The target is a type II toxin-antitoxin system RelE/ParE family toxin from Algoriphagus, or possibly one domain of it: MASEYDVTWTDFAEKQLDMIFDYYLLEAGHGIARKIVLNLIRKVEILKSFPETGQIEHLLPDEFRYLVEGNYKILYFIDSKSVVVIDVFDTRRNHTGIKRALE

The starting binder was a nanobody of 118 residues: EVQLQASGGGLVQPGGSLRLSCAASGIKRKIYMMSWYRQAPGKQREVVATIFISLPAYYQDSVEGRFTISRDMAKNTVYLQMNSLKPEDTAVYFCNAVVINSGQREYWGQGTQVTVSS

Here is the predicted structure of the unmutated complex.
Amino acid sequence: MASEYDVTWTDFAEKQLDMIFDYYLLEAGHGIARKIVLNLIRKVEILKSFPETGQIEHLLPDEFRYLVEGNYKILYFIDSKSVVVIDVFDTRRNHTGIKRALE
Amino acid sequence: EVQLQASGGGLVQPGGSLRLSCAASGIKRKIYMMSWYRQAPGKQREVVATIFISLPAYYQDSVEGRFTISRDMAKNTVYLQMNSLKPEDTAVYFCNAVVINSGQREYWGQGTQVTVSS
């Protein structure tokens, strides 16, 4: 049996994708916004097989890690056979997901 | 074995209305967003409308005010209500779904023909 993790997204992380879509919709149009969001979604697919690929997020406990895609950090944690994406944010802006993970 | 089944196309006079449906089957993951695209003869496929989880629906400028996208979460079905149809709306309409999961990220339906002609 292959060692595959179940990758899920929190409601907050999904809303962050919506905000990114909306930003690029205004900035560059629907086609570019769609491509950027699909690239973020694609980036996390590696976690199904390689959940520890992301860097450890030093502000949080060891199970929290992140991936980088363009200017975005994708924050996630590992719990048993699950990977949970909790935030996607621009590295040049605030770190709301880190605060939520600590709560 | 995920399938999107689009239906509801047809021939209609200018000013008429049609309602397109797109039913998704075999999807075990959450659908993040759904869209309608259209492709007229000799033209590139273009987005018509997109429905999100939390944003207001997006509409291409040429259809805003005339078309309404909606969905039934229980049936995994998206609809496009098309009112005040114009000859320029003539196209094959395709539905698209973006799925958040480990694996395949998007799916396309078979097209349904909409023809607006007097």
């Amino acid at each position: 049996m292959a060692s595959e993790y179940d990758v899920t997204w929190t409601d907050f992380a999904e809303k962050q994708l919506d905000m990114i879509f909306d930003y690029y919709l205004l900035e560059a149009g629907h086609g570019i916004a769609r491509k950027i969001v699909l690239n973020l979604i694609r980036k996390v697919e590696i976690l199904k097989s390689f959940p520890e690929t992301g860097q450890i997020e030093h502000l949080l406990p060891d199970e929290f890690r992140y991936l980088v895609e363009g200017n975005y950090k994708i924050l996630y944690f590992i719990d048993s056979k699950s990977v949970v994406v909790i935030d996607v944010f621009d590295t040049r802006r605030n770190h709301t997901g880190i605060k939520r993970a600590l709560e | 074995e995920v399938q999107l089944q689009a239906s509801g196309g047809g021939l209609v006079q200018p000013g008429g209305s049609l309602r397109l449906s797109c039913a998704a089957s075999g999807i075990k993951r959450k659908i993040y967003m759904m869209s309608w695209y259209r492709q007229a003869p000799g033209k590139q496929r273009e987005v018509v409308a997109t429905i999100f989880i939390s944003l207001p629906a997006y509409y291409q400028d040429s259809v805003e005010g005339r078309f309404t996208i909606s969905r039934d979460m229980a049936k995994n079905t998206v609809y496009l209500q098309m009112n005040s149809l114009k000859p320029e709306d003539t196209a094959v309409y395709f539905c698209n779904a973006v799925v958040i999961n480990s694996g395949q990220r998007e799916y396309w339906g078979q097209g349904t023909q909409v023809t607006v002609s007097s």

Residues are numbered sequentially along each chain, not by an antibody scheme. All structures and binding effects described here were computed, not measured in a laboratory.

The site was mostly helical, with a strand running from D6 to W9 alongside. The target offered nonpolar side chains (W9, L17, F21, L25, L38, I41) among charged ones (E14, D18, D22, R34, R42, E45, K48). The nanobody's CDR1 reached D6, E14 and D18, its CDR2 lay along the stretch from E14 to H30, and its CDR3 covered W9 and the stretch from R34 to K48. Each variant was built on the best design so far and compared with it.

The first variant, F52→L + N101→G, was predicted to bind better. In CDR2, leucine kept the phenylalanine's contact with the target's F21 and also touched D18, although the binder's M33 lost contact with F21. In CDR3, the asparagine had only grazed the target's V7, while glycine grazed both V7 and E45. Shedding a side chain may have let the loop settle closer, but either substitution could have been responsible. Both were carried forward.

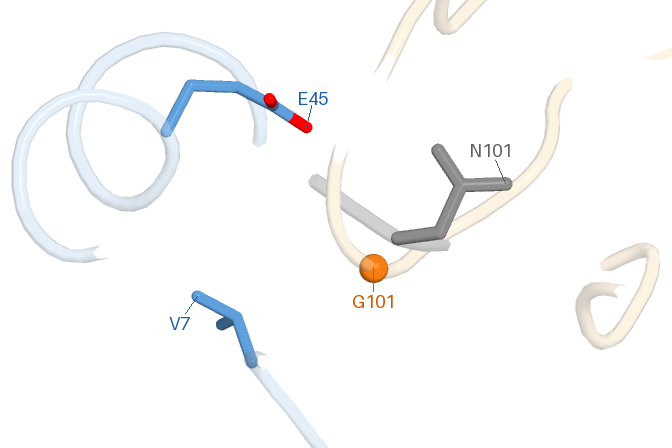
N101→G near the target's V7 and E45, with the old side chain in gray, the new one in orange and target residues in blue. Dashes in these pictures mark polar contacts in a single prediction; the description keeps to bonds found in a majority of the models.

G101→F + G103→N was expected to hurt badly, and the complex could no longer be modelled reliably. G101 had sat lightly against the target's V7 and E45, and the backbone of G103 had hydrogen-bonded to E45. Glycine allows close approaches and unusual backbone angles, which these larger residues may have prevented.

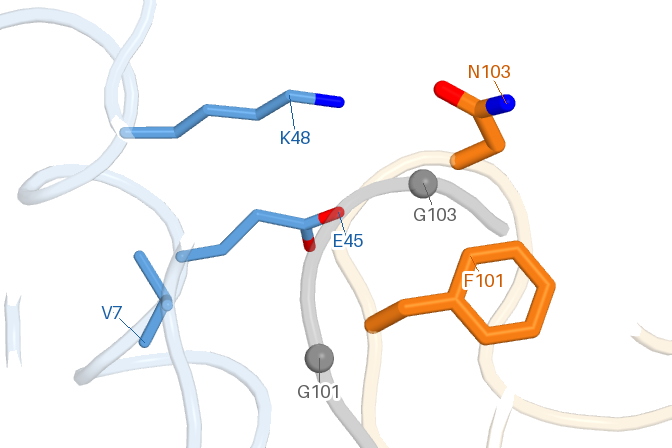
G101→F + G103→N near the target's V7, E45 and K48.

S54→D + L55→W brought a large predicted loss, with no dependable placement of the binder. In CDR2, S54 had hydrogen-bonded to the target's D18 through both side chain and backbone, and L55 had rested against D18 and D22. Aspartate would put a negative charge beside an acidic patch, and tryptophan might crowd it.

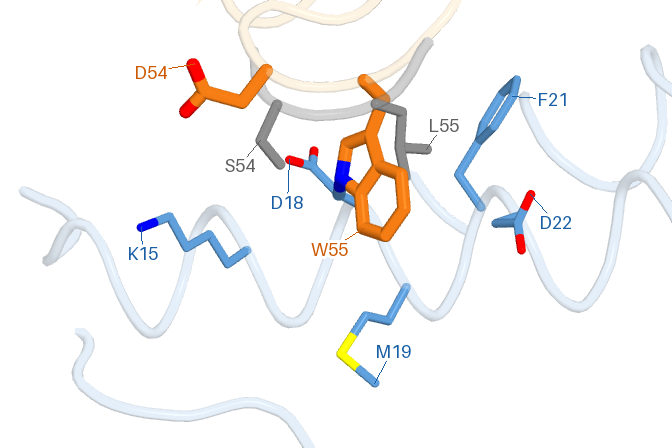
S54→D + L55→W near the target's D18, F21 and D22.

S54→G + V98→L was predicted to weaken binding greatly and also left the binder's position uncertain. Glycine removed the hydroxyl that had bonded to the target's D18. Leucine lengthened a CDR3 side chain that already touched the target's L38, perhaps beyond the space available.

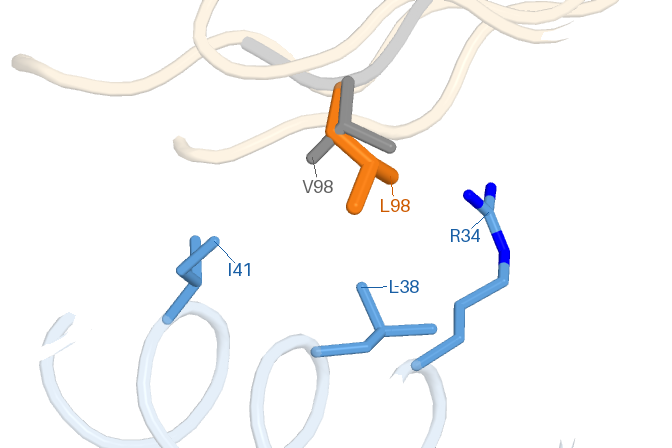
V98→L near the target's R34, L38 and I41.

With Y32→F + L55→N, the nanobody was predicted to bind far worse, and no trustworthy complex emerged. Y32 in CDR1 had touched the target's L17, D18 and V37 and hydrogen-bonded to D18. Phenylalanine lacks its hydroxyl, while asparagine made the side chain facing D18 and D22 polar. This variant alone could not separate the two effects.

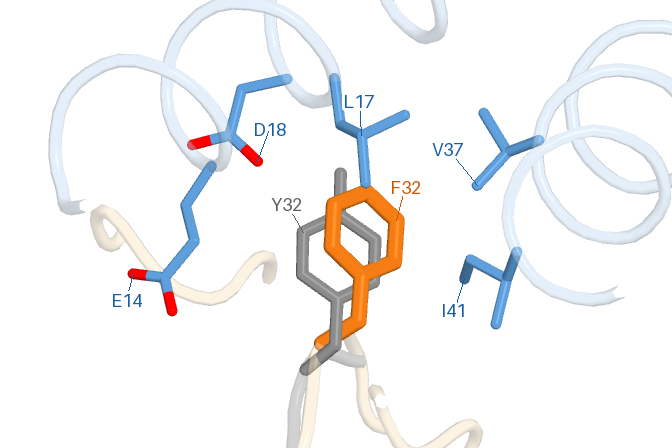
Y32→F near the target's L17, D18 and V37.

L55→G + V98→I was another large predicted loss without a reliable structure. Glycine stripped away the side chain lying against the target's D18 and D22. Isoleucine added just one carbon beside the target's L38, so the missing leucine seems the likelier cause, though that is an inference.

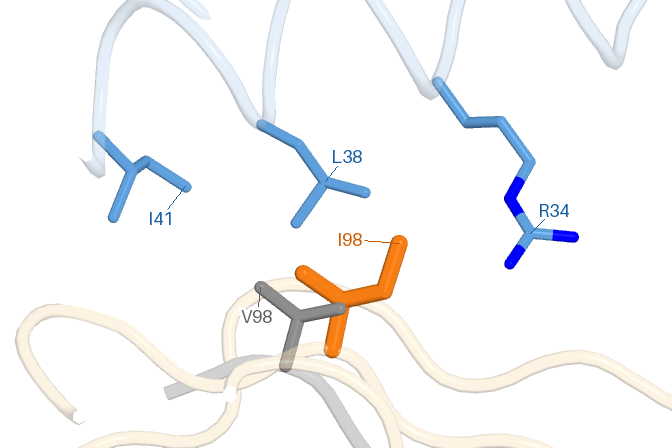
V98→I near the target's R34, L38 and I41.

L55→F + S102→N was expected to hurt severely, and again the binding arrangement was unresolved. A rigid ring replaced the leucine at the target's D18 and D22, and a larger polar group replaced the CDR3 serine touching K48. Larger, smaller and polar replacements of L55 had now all fared poorly, hinting that its shape mattered, although none was tested alone.

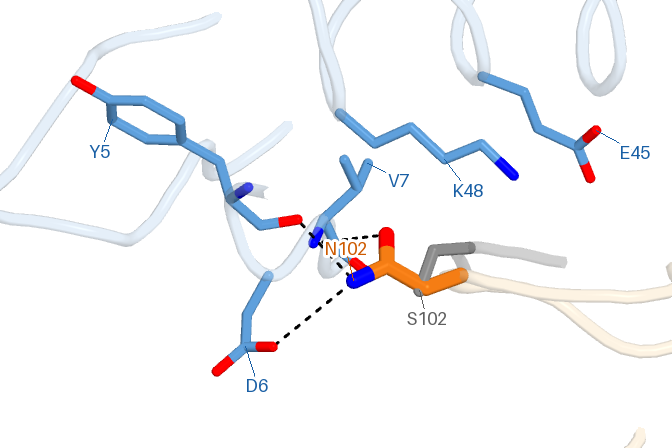
S102→N near the target's V7, E45 and K48.

V99→I + S102→Q was predicted to strengthen binding. The contacts do not explain why. V99 had only brushed the target's I41, and isoleucine made no consistent contact, while glutamine touched K48 more lightly than serine had. An effect on the shape of CDR3 is possible. Both substitutions joined the best design so far.

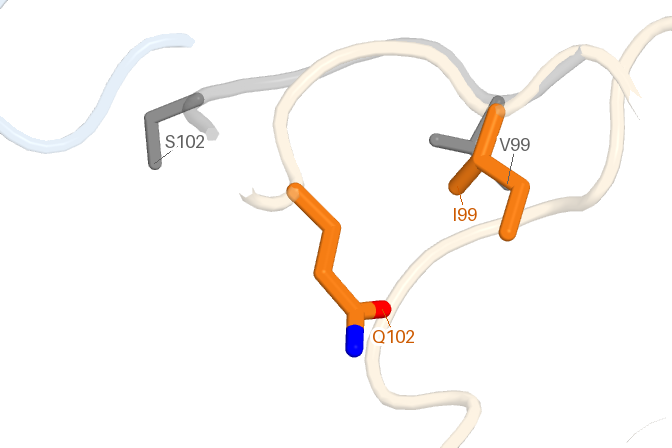
V99→I + S102→Q, with the old binder laid onto the new pose and no target residue near enough to draw.

R29→Y + Y32→R gave a steep predicted loss, and the binder could not be placed with confidence. Tyrosine could not reproduce the salt bridge between R29 in CDR1 and the target's D6. Arginine at position 32 might complement the target's D18, but would be a poor substitute for a ring lying against L17 and V37.

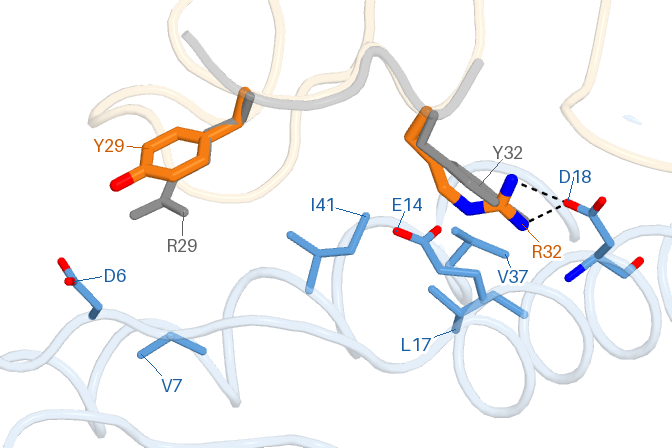
R29→Y + Y32→R near the target's D6, L17, D18 and V37.

Y32→W + E106→Y was predicted to bind much worse. Tryptophan still touched the target's L17 and V37, reached F21 and hydrogen-bonded to the D18 side chain, but lost the bond to its backbone. In CDR3, tyrosine traded the glutamate's salt bridge with the target's R34 for contact with L38. The framework's Y37 also lost its hydrogen bond to R34, and the binder's R105 its salt bridge to E45. The added aromatic surface apparently could not repay these polar losses.

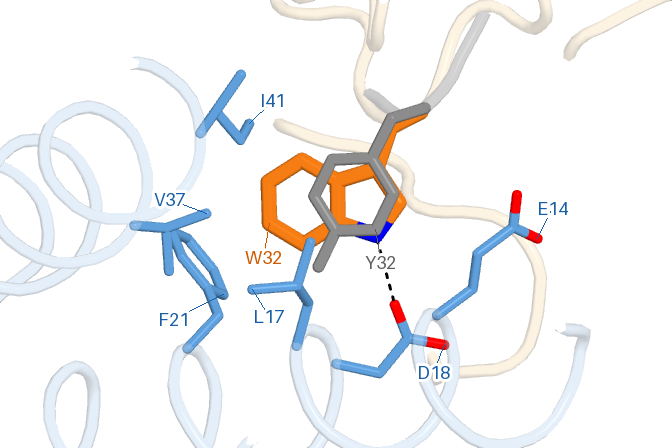
Y32→W near the target's L17, D18, F21 and V37.

I100→L + R105→P produced a predicted gain. In CDR3, I100 had touched the target's W9 and I41, and leucine extended this to E14 and L17. Proline kept the arginine's contacts with I41 and R42, giving up a salt bridge to E45 but removing a positive charge from beside R42. The backbones of G101 and G103 gained hydrogen bonds to E45, while a few contacts elsewhere lapsed, including the S54 backbone bond to D18. Better nonpolar fit, less repulsion and a stiffer loop are all plausible contributors. Both substitutions were kept.

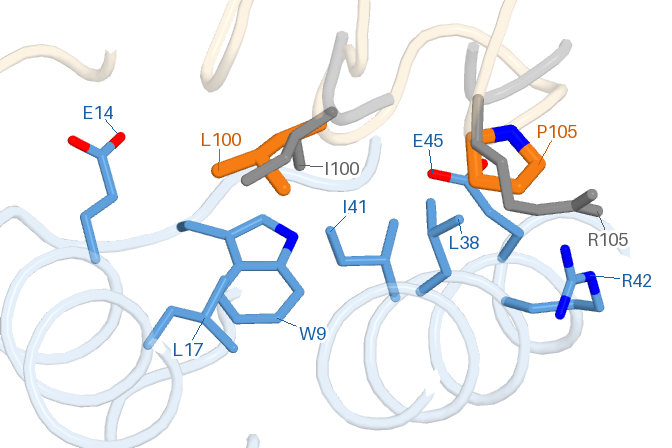
I100→L + R105→P near the target's W9, L17, I41, R42 and E45.

K28→T + Y32→F left predicted binding about the same. Neither residue at position 28 in CDR1 had a lasting contact with the target. Phenylalanine gave up the tyrosine's hydrogen bonds to the target's L17 and D18, but stayed against both and touched V37, while the binder's L100 lost contact with L17. The ring therefore seemed to matter more than the hydroxyl, which casts suspicion on L55→N in the earlier pairing. The variant was not adopted.

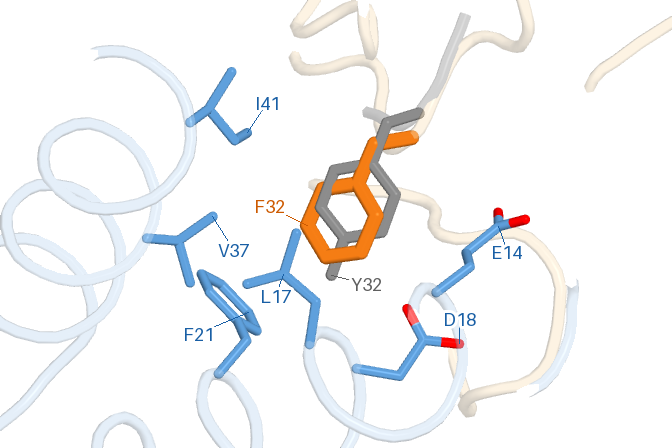
Y32→F near the target's L17, D18, F21 and V37.

K30→S + Y58→M was expected to hurt. In CDR1, the short serine barely reached the target's E14, with which lysine had formed a salt bridge. In CDR2, methionine kept the tyrosine's contact with L25 but exchanged the target's H30 for F21. A new salt bridge from the binder's E106 to R42 was apparently not enough to compensate.

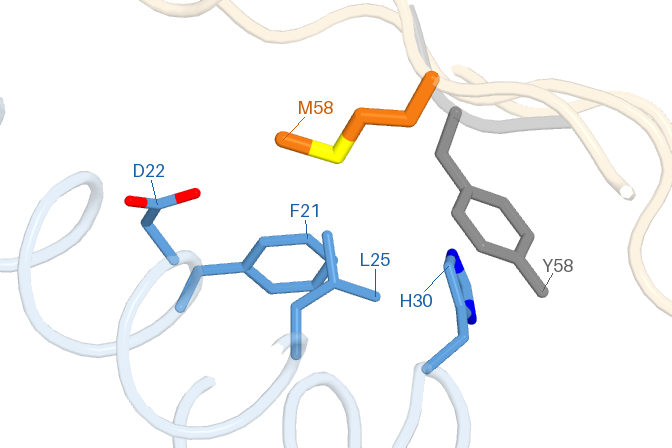
Y58→M near the target's F21, L25 and H30.

Y32→F + G101→P was predicted to weaken binding sharply. Phenylalanine made the same contacts as in the neutral variant, so proline is the stronger suspect. It touched the target's W9, but the glycine's backbone hydrogen bonds to E45 and K48 were gone. Proline has no backbone NH to donate and restricts how a loop can bend.

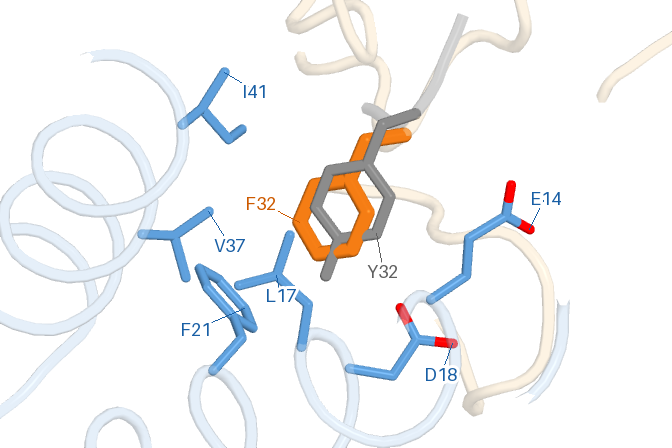
Y32→F near the target's L17, D18 and V37.

For Y32→F + L100→N, the outcome was a predicted loss. Phenylalanine behaved as before, pointing to position 100. Asparagine still touched the target's W9 and I41 but no longer E14 or L17, and the G103 backbone lost its bond to E45. A polar amide probably suited this largely nonpolar patch less well than leucine.

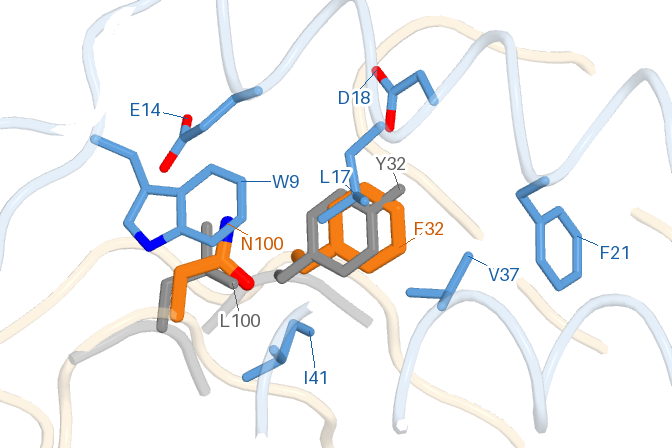
Y32→F + L100→N near the target's W9, E14, L17 and I41.

Y32→L + Y58→I was predicted to bind far worse. Leucine retained only the contact with the target's L17, losing the hydrogen bonds and all contact with D18. Isoleucine, like methionine before it, touched the target's F21 and L25 but not H30. Both positions may need a broad ring to span their neighbors on the target.

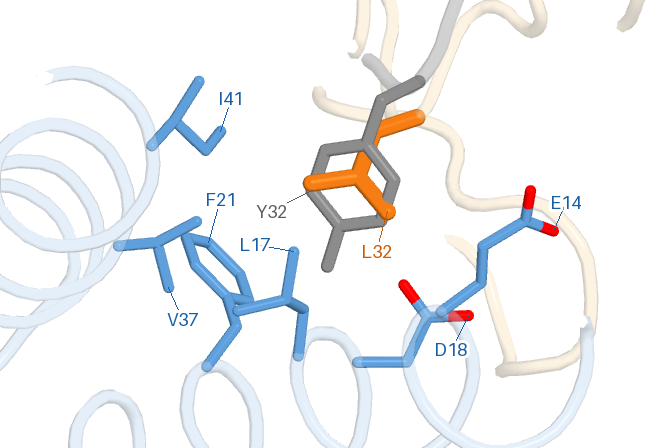
Y32→L near the target's L17, D18 and F21.

I99→L + G101→F was expected to hurt as well. Position 99 remained marginal, just brushing the target's I41. Phenylalanine lay against E45 and K48 but lost the glycine's backbone bonds to them. Nearby, G103 lost its bond to E45, L100 its contact with L17 and P105 its contact with I41, suggesting that the ring had pushed CDR3 out of place.

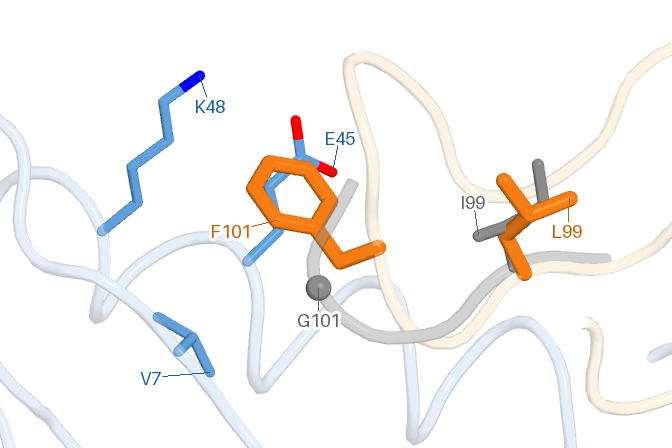
I99→L + G101→F near the target's V7, E45 and K48.

Y32→R + G101→L resulted in a large predicted loss, despite attractive new contacts. Arginine formed salt bridges with the target's E14 and D18, and leucine touched V7, W9, V44, E45 and K48 while keeping the backbone bonds at position 101. However, both position 32 and L100 lost contact with the target's L17, and G103 lost its bond to E45. Exposed salt bridges often contribute little, and these may not have made up for uncovering L17.

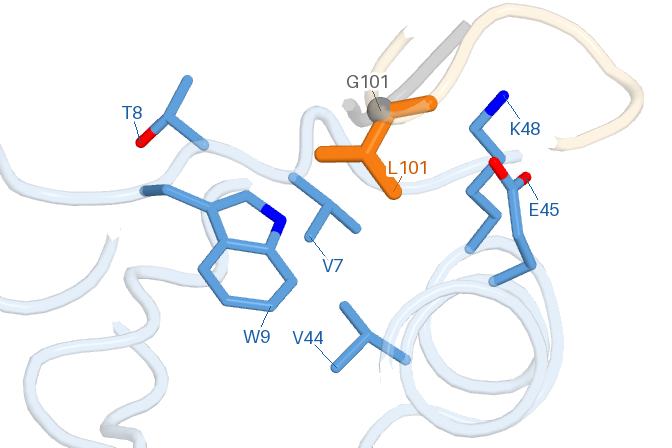
G101→L near the target's V7, W9, V44, E45 and K48.

V98→N + E106→D was predicted to weaken binding greatly. Asparagine still touched the target's L38, and aspartate kept the salt bridge to R34, though without the glutamate's contact with L38. The whole binder shifted, breaking the salt bridges from its R29 to D6 and its K30 to E14. A polar group against L38, or a shorter reach to R34, may have forced the move.

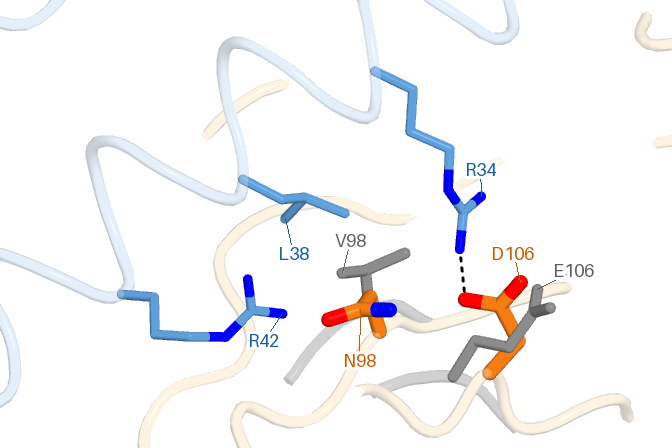
V98→N + E106→D near the target's R34, L38 and R42, with the old binder laid onto the new pose.

The best design overall carried F52→L + V99→I + I100→L + N101→G + S102→Q + R105→P. It was predicted to bind far better than the starting nanobody, with a confidently modelled interface.

Its sequence was: EVQLQASGGGLVQPGGSLRLSCAASGIKRKIYMMSWYRQAPGKQREVVATILISLPAYYQDSVEGRFTISRDMAKNTVYLQMNSLKPEDTAVYFCNAVILGQGQPEYWGQGTQVTVSS

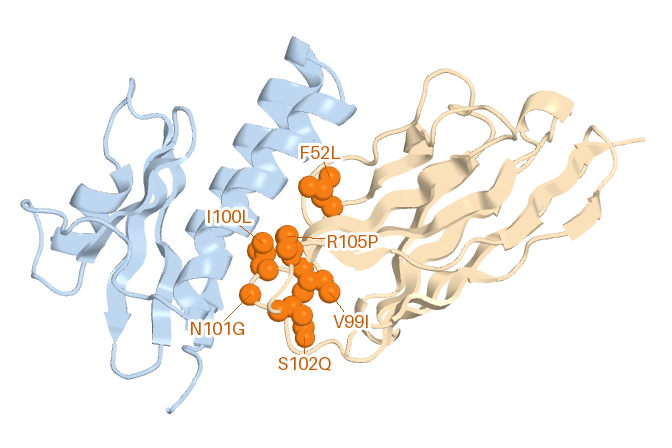
The final complex, with the target in pale blue, the binder in pale orange and side chains that differ from the start as orange spheres.

The predictions favor a binder that covers this target's nonpolar patches with side chains of well-matched size. That means leucine at position 100 against the target's W9, L17 and I41, valine at 98 against L38, and leucines at 52 and 55 along F21, D18 and D22. Position 32 appears to need tyrosine or phenylalanine over L17 and D18, and position 58 a tyrosine spanning L25 and the target's H30. In CDR3, the models favor glycines at 101 and 103, whose backbones bond to E45, and an uncharged proline at 105 beside R42. Around these, they favor keeping the binder's R29, K30 and E106 paired with the target's D6, E14 and R34.

Since substitutions came in pairs, individual preferences remain inferences. The changes to avoid, by these predictions, are bulk or proline at 101, polar residues at 98 or 100, an acid facing D18, replacement of L55, and anything at 32 that is nonaromatic or as large as tryptophan.